An excisionase family protein from an unclassified Synechococcus poses a mixed chemical problem. The site in question combines greasy leucine, isoleucine and phenylalanine side chains with polar and positively charged ones, spread over helices and loops. A binder has to cover the hydrocarbon without leaving polar groups stranded. Ours is a 126-residue nanobody.

Target sequence: MSTTTPGLWVSTQHMAELLGIHRVTLQRLKKGGFFRGGHHFRMANPLAPRSNTVWHQQGVLLRVDTP

Starting nanobody: QVQLQESGGGLVAAGGSLRLSCAASGNISSDNLLGWYRQAPGKERELVASILGHLIRYYADSVKGRFTISRDNAKNTVYLAMASLKPEDTAVYYCAASDDSYEYYTMDNEEGYAYWGQGTQVTVSS

The two are predicted to dock like this:
Amino acid sequence: MSTTTPGLWVSTQHMAELLGIHRVTLQRLKKGGFFRGGHHFRMANPLAPRSNTVWHQQGVLLRVDTP
Amino acid sequence: QVQLQESGGGLVAAGGSLRLSCAASGNISSDNLLGWYRQAPGKERELVASILGHLIRYYADSVKGRFTISRDNAKNTVYLAMASLKPEDTAVYYCAASDDSYEYYTMDNEEGYAYWGQGTQVTVSS
């Protein structure tokens, strides 16, 4: 059985562009609990508390496609 | 500021369809959370559907698979397409929009909406 390659992780700006909203709006949705940390987003460097947020492109797109 | 005006309500037989429209004046963009709410007599107002951008949508369980929310930014308008209507869908339907004052958006929460329309009556007869 083949393993599934993890999907692409992208910047907040790139993810917002794919969703058709401003990056600030994506952050508002994140803070409201629409997305799950570790699944839809994570820190780019888990050992650096101030590293940028990166987003699992396929995971986010599946989340917004599910009513 | 922002003014919202619903239209498209009316009387329809069970199993029928309607499309509600909400025309917005003022500064509404893809970054405003937009929603449809309804209130039947003697009941609390409830969320029906909400949309952020064109892709991020939420539906109440009672309308999933029957109702579709969408928006047209060129016309500054949000729509609710209602199909397979039931008598329990009878209510006044309200359009609502967020402003920039809230720090977060929740797709299923009334408290983020700053602007509300006057409502349009939908009546579904058996």

The structures here are computed, and every verdict on binding is a prediction drawn from a modelled interface, not a measurement. Numbering runs sequentially along each chain, with no antibody scheme. Every substitution is in the nanobody, and each mutant is made from and compared with the working design, the best so far.

At the outset, the nanobody's CDR1 loop meets target His22 and Thr25. CDR2 lies against target Leu19, Thr25, Leu29, Phe34, Val64 and Pro67, and framework Lys64 also reaches Pro67. CDR3 runs along the target from Thr25 to Phe34, with Glu103 forming a salt bridge to target Lys31.

Q: Would Leu55→Ile be expected to bind the target more weakly than the working design, or more strongly?

A: More weakly, most likely. Leu55 in CDR2 rests against target Leu19, whereas the mutant cannot be placed reliably on the target. Isoleucine is just as greasy but branches nearer the backbone, so shape may matter here. The working design stays.

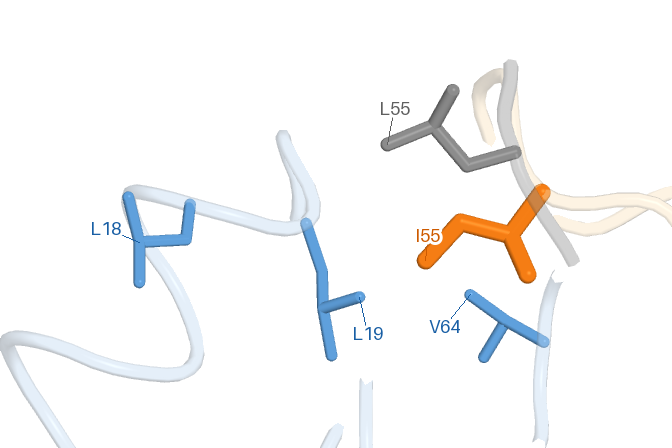
Leu55→Ile laid onto the earlier pose near target Leu18, Leu19 and Val64, with the old side chain gray, the new one orange and the target's residues blue. The close-ups each come from a single predicted structure, whose polar contacts are dashed; only those that persist from model to model count as bonds in the text.

Q: Up, down or flat: where does predicted binding go with Ser30→Arg and Thr106→Ile?

A: Down. Ser30 in CDR1 grazes target Gly20 and Ile21, and Thr106 in CDR3 sits against target Gly32. The mutant has no dependable bound structure, and the loss cannot be assigned to either substitution. Neither is kept.

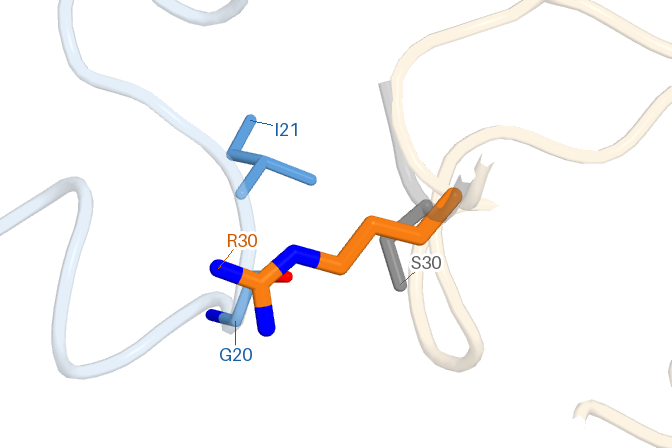
Ser30→Arg beside target Gly20 and Ile21.

Q: What impact does Tyr105→Ser have on computed binding strength?

A: It decreases sharply. Tyr105 in CDR3 lies across target Thr25, Arg28 and Leu29, and shares a backbone-to-backbone hydrogen bond with Arg28. Serine gives no convincing complex, probably because it cannot cover the surface that the ring does. Tyrosine stays.

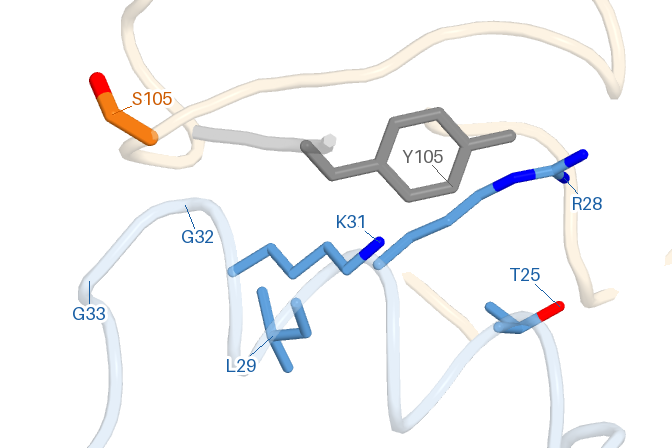
Tyr105→Ser laid onto the earlier pose near target Thr25, Arg28 and Leu29.

Q: Is Asp31→Ser predicted to strengthen or weaken binding?

A: To weaken it greatly. Asp31 in CDR1 nestles against target His22 and Thr25, hydrogen-bonding to the His22 backbone and to Thr25. With serine, the binding arrangement becomes uncertain. Its short side chain plausibly cannot reach both partners, and it is dropped.

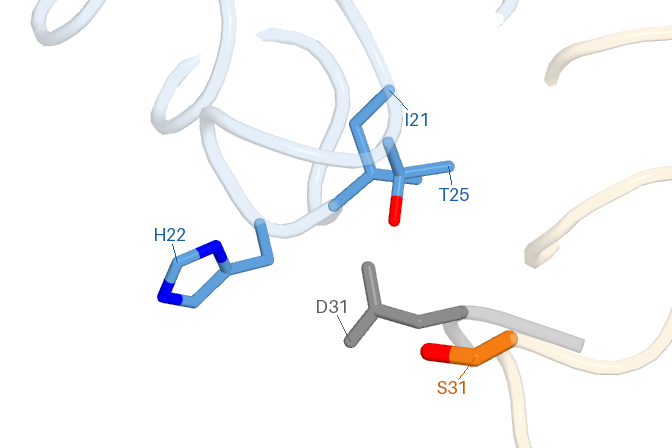
Asp31→Ser beside target Ile21, His22 and Thr25.

Q: For predicted binding, is Tyr104→Glu an upgrade or a downgrade?

A: Neither; it is a sideways move. Tyr104 in CDR3 leans on target Lys31 and Gly32, while glutamate keeps only the Lys31 contact. An acid near that lysine may offset the lost surface, although no salt bridge appears. The working design keeps tyrosine.

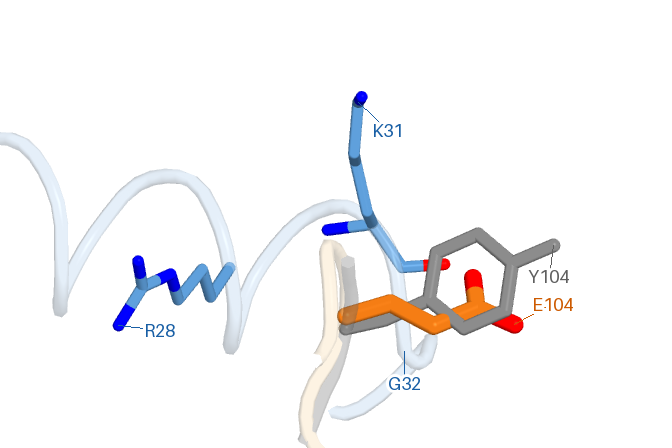
Tyr104→Glu beside target Arg28, Lys31 and Gly32.

Q: Is modelled binding impaired by Tyr102→Ala?

A: Not at all; it is enhanced. Tyr102 in CDR3 only brushes target Arg28, whereas Ala102 hydrogen-bonds to that arginine through its backbone. Removing a bulky, little-used ring may let the loop settle more favorably. This mutant becomes the working design.

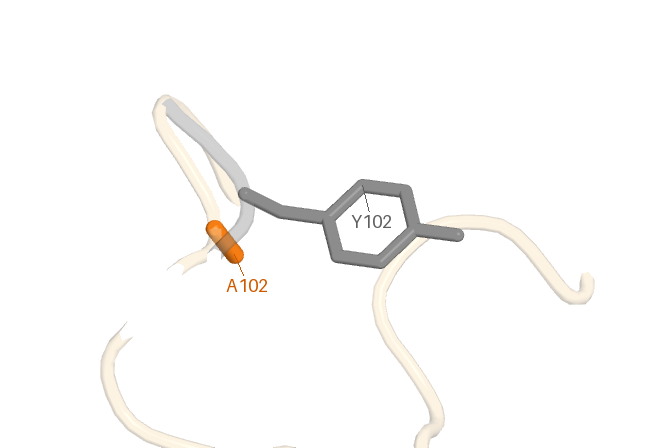
Tyr102→Ala, with no target residue close enough to be drawn.

Q: Would Thr106→Ile on its own be expected to bind more weakly or more strongly?

A: More weakly, most likely. Both side chains sit against target Gly32, and the mutant even gains a hydrogen bond from its Ser30 to the backbone of target Gly20. These contacts do not explain the decline. Threonine is retained.

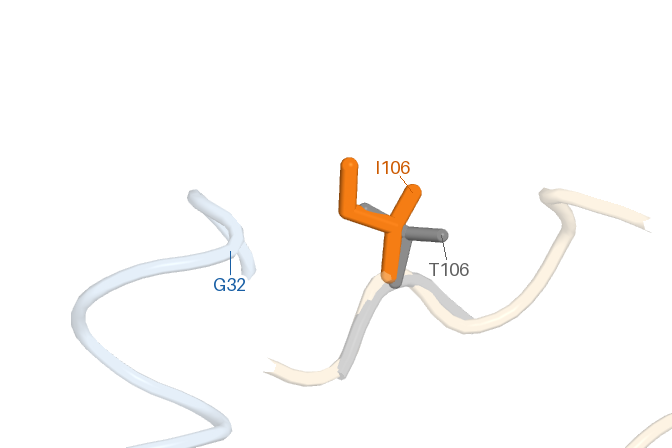
Thr106→Ile beside target Gly32.

Q: Up, down or flat: how do Glu103→Asp and Thr106→Ile together affect predicted binding?

A: Far down. In the working design, Glu103 now only skims target Arg28 and Lys31, and Thr106 still meets target Gly32. The mutant yields no trustworthy complex. It fares worse than Ile106 alone, so shortening the acid probably adds harm in this pairing. Both are discarded.

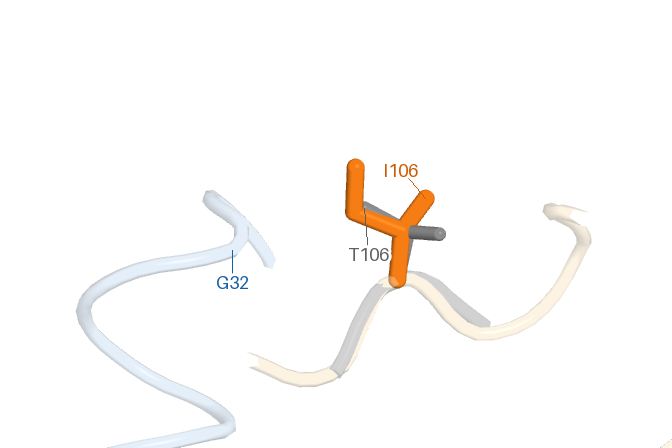
Thr106→Ile, one substitution of the pair, beside target Gly32.

Q: What is the predicted impact of Gly53→Asn on binding strength?

A: It decreases steeply. Gly53 in CDR2 makes only glancing contact with target Ile21, and the asparagine mutant finds no reliable fit. There may be no room for a side chain, or the loop may need glycine's backbone freedom. Glycine stays.

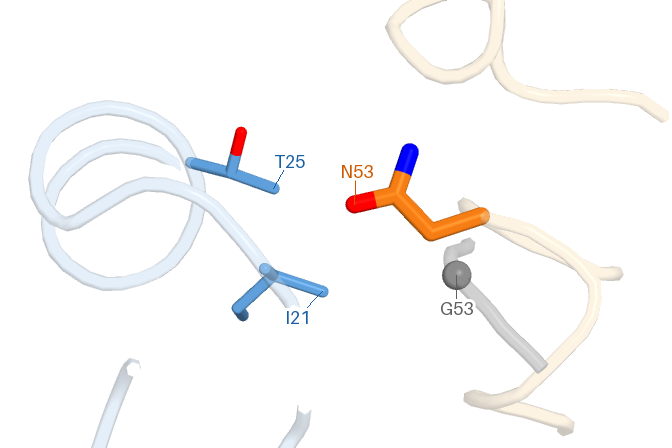
Gly53→Asn beside target Ile21 and Thr25.

Q: Is Asp31→Glu predicted to strengthen or weaken binding?

A: Neither; predicted binding stays about the same. Glutamate preserves the hydrogen bonds to the target's His22 backbone and Thr25, while its packing shifts from His22 and Thr25 to Ile21 and His22. The longer acid seems to do the same job, and is not adopted here.

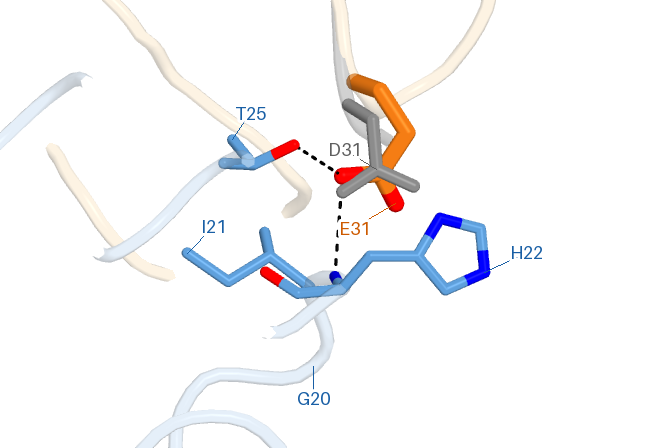
Asp31→Glu beside target Gly20, Ile21, His22 and Thr25.

Q: Is Asp31→Val with Leu52→Phe an upgrade or a downgrade for computed binding?

A: A large downgrade. Valine cannot make the side-chain hydrogen bonds of Asp31, and phenylalanine may crowd the spot where Leu52 in CDR2 meets target Thr25 and Leu29. Either could explain why no credible complex emerges. Neither is carried forward.

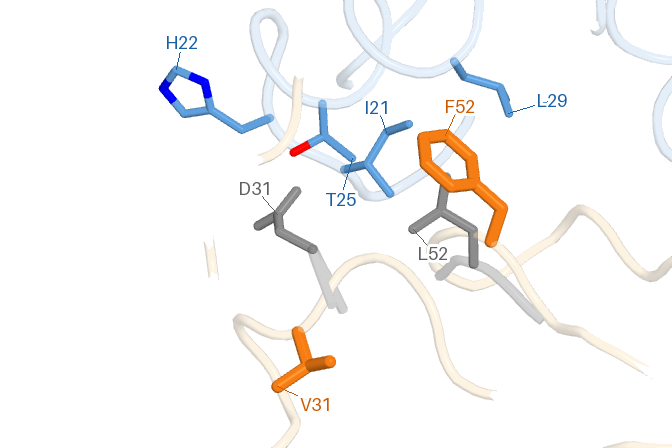
Leu52→Phe and Asp31→Val laid onto the earlier pose near target Ile21, His22, Thr25 and Leu29.

Q: Is predicted binding impaired by Leu52→Val with Thr106→Ser?

A: No, it is enhanced. Val52 gives up target Thr25 but keeps Leu29, and Ser106 touches target Gly32 more lightly than threonine does. Meanwhile the nanobody's Ile56 gains contact with target Ile21. Smaller side chains may let the loops reseat, though neither substitution can claim the credit alone. Both enter the working design.

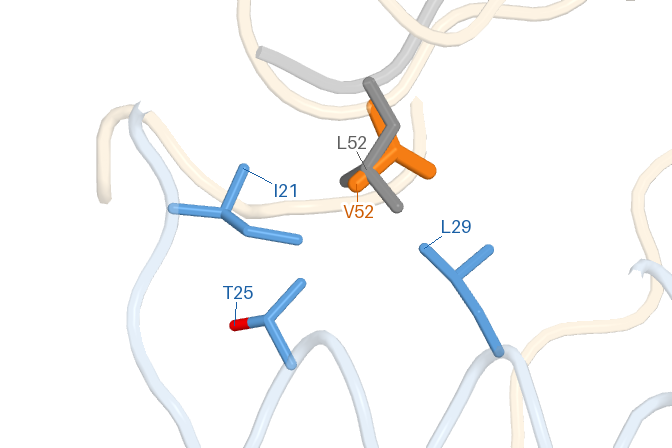
Leu52→Val beside target Ile21, Thr25 and Leu29.

Q: Would Val52→Leu with Asp100→Phe be expected to bind more weakly or more strongly?

A: Probably neither; they are roughly equal. Leu52 regains target Thr25, but Ile56 loses target Ile21 and Tyr105 loses target Leu29. Position 100 in CDR3 hydrogen-bonds to target Arg28 through its backbone with either residue, which may explain why so different a side chain is tolerated. The working design is unchanged.

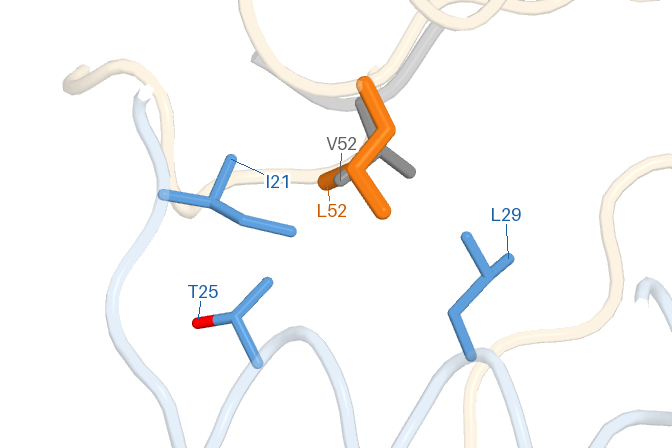
Val52→Leu beside target Ile21, Thr25 and Leu29.

Q: Up, down or flat: what does Asp31→Glu do to predicted binding now that Val52 and Ser106 are present?

A: Up. Here Asp31 contacts target Ile21, His22 and Thr25, hydrogen-bonding to Thr25 and to both the side chain and backbone of His22. Glutamate keeps the backbone and Thr25 bonds and packs against just Ile21 and His22. The contacts do not account for the gain, but the earlier tie suggests that it depends on the surrounding residues. Glu31 joins the working design.

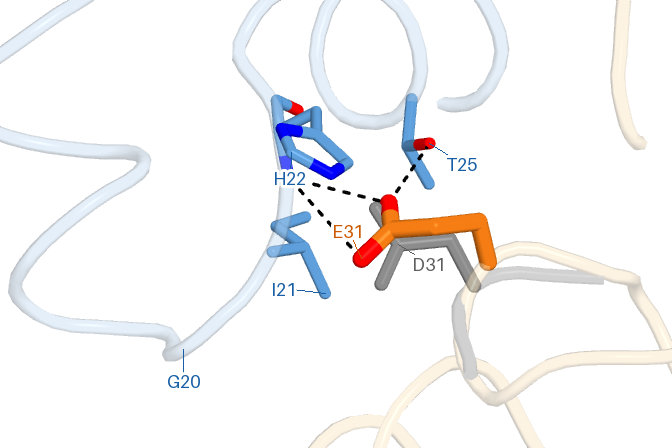
Asp31→Glu with target Gly20, Ile21, His22 and Thr25.

Q: What impact does Tyr105→Glu have on modelled binding strength?

A: It decreases greatly. An acid might seem to suit target Arg28, but the tyrosine also covers target Thr25 and the greasy Leu29. The mutant has no well-defined place on the target, which suggests that charge is no substitute for the ring. It is set aside.

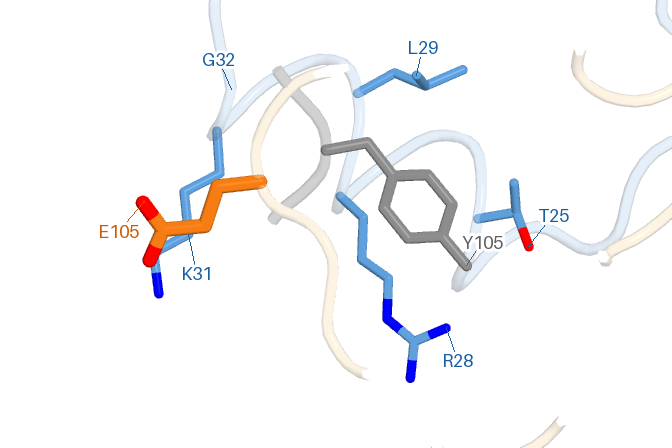
Tyr105→Glu beside target Thr25, Arg28, Leu29 and Gly32.

Q: Is Leu55→Ile with Tyr104→Glu predicted to strengthen or weaken binding?

A: To weaken it severely. Leu55 contacts target Leu19 and Tyr104 contacts target Lys31 and Gly32, but the mutant cannot be positioned with confidence. The earlier single substitutions make isoleucine the likelier cause. Neither is kept.

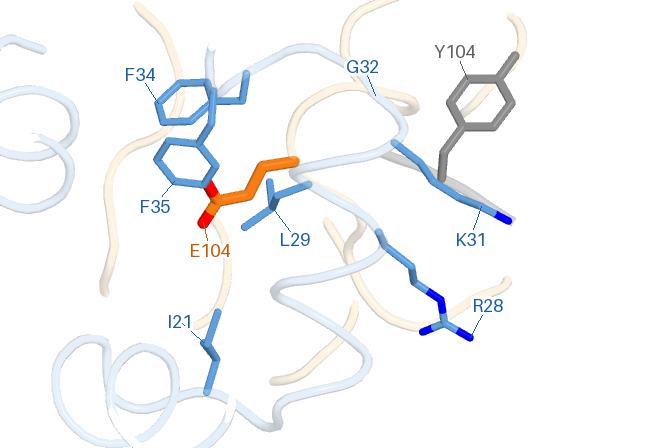
Tyr104→Glu laid onto the earlier pose near target Arg28, Lys31, Gly32 and Phe34.

Q: Is Leu55→Ile alone an upgrade or a downgrade for this working design's predicted binding?

A: A large downgrade. Again, replacing the leucine that meets target Leu19 leaves no reliable complex. Isoleucine is therefore enough to cause a large loss without Glu104, supporting the idea that this position is sensitive to branching. Leucine stays.

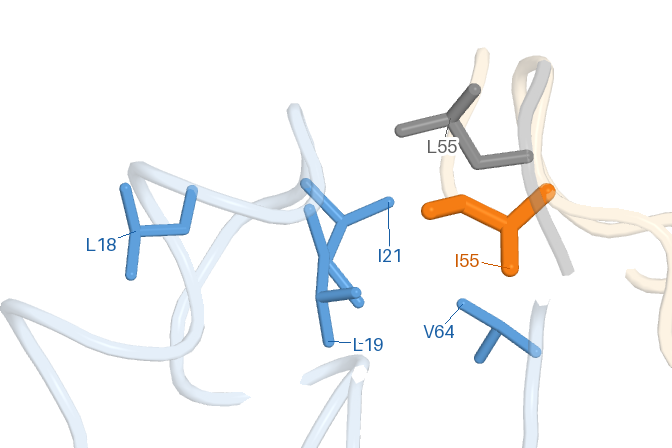
Leu55→Ile laid onto the earlier pose near target Leu18, Leu19, Ile21 and Val64.

Q: Is computed binding impaired by Glu31→Asn with Ser106→Tyr?

A: No, it is preserved. Asn31 keeps the hydrogen bonds to the target's His22 backbone and Thr25, adds one to the His22 side chain, and trades packing against Ile21 for Thr25. Tyr106 sits against target Gly32, which serine only grazes. Unless the two effects cancel, position 31 needs no charge and position 106 can accept bulk. The pair is not adopted.

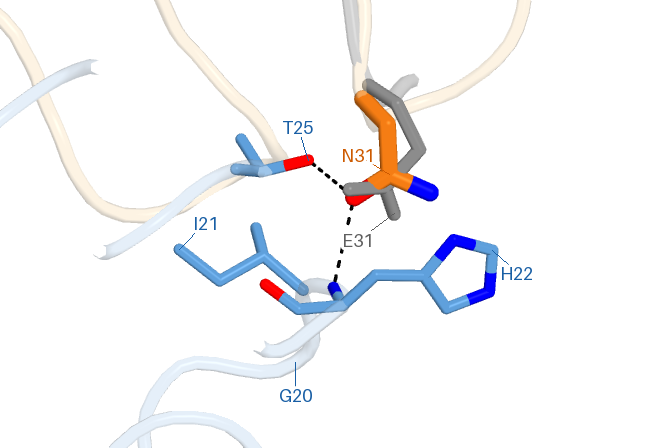
Glu31→Asn beside target Gly20, Ile21, His22 and Thr25.

Q: Would Tyr105→Arg be expected to bind more weakly or more strongly?

A: Much more weakly, most likely. Arginine would bring a positive charge next to target Arg28, and the mutant gives no dependable complex. Since serine and glutamate also fare badly, the likelier common cause is losing the ring over target Thr25, Arg28 and Leu29. Tyrosine stays.

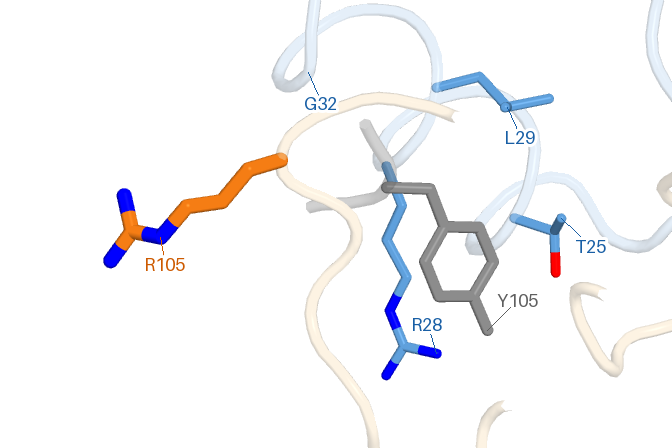
Tyr105→Arg beside target Thr25, Arg28, Leu29 and Gly32.

The best design overall carries Asp31→Glu, Leu52→Val, Tyr102→Ala and Thr106→Ser. It is predicted to bind far better than the starting nanobody, although its modelled interface earns only moderate confidence.

Final nanobody: QVQLQESGGGLVAAGGSLRLSCAASGNISSENLLGWYRQAPGKERELVASIVGHLIRYYADSVKGRFTISRDNAKNTVYLAMASLKPEDTAVYYCAASDDSAEYYSMDNEEGYAYWGQGTQVTVSS

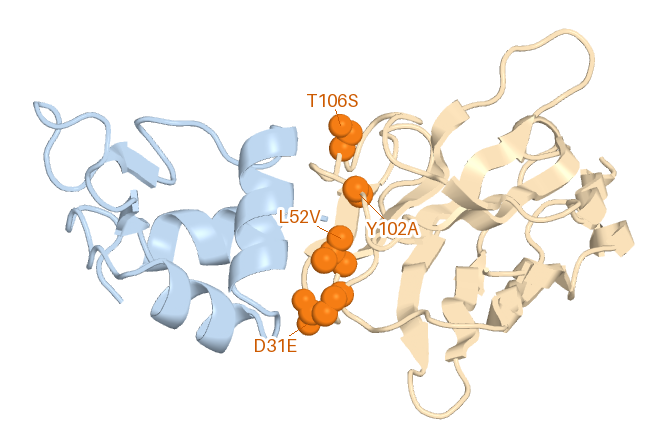
The whole final complex, with the target pale blue, the nanobody pale orange and the side chains that differ from the start as orange spheres.

For this target, the predictions favor a well-fitted hydrophobic center with hydrogen bonds around it. Nanobody Tyr105 covers target Thr25, Arg28 and Leu29, and Leu55 meets target Leu19. Val52, Ile56 and Met107 gather around target Leu29, with the last two also reaching Phe34, while Tyr59 rests on target Pro67. Of these, positions 56, 59 and 107 remain untested.

At position 31, the predictions favor a polar side chain able to reach both the target's His22 backbone and Thr25: glutamate in the final design, with aspartate and asparagine making the same bonds. Positions 100 and 102 engage target Arg28 through their backbones, and alanine does better than tyrosine at 102. Positions 104 and 106, near target Gly32, appear more forgiving.

The predictions argue against serine or a charged residue at 105, isoleucine at 55 or 106, serine at 31, and asparagine in place of Gly53. Even a conservative substitution deserves testing in the design that will carry it.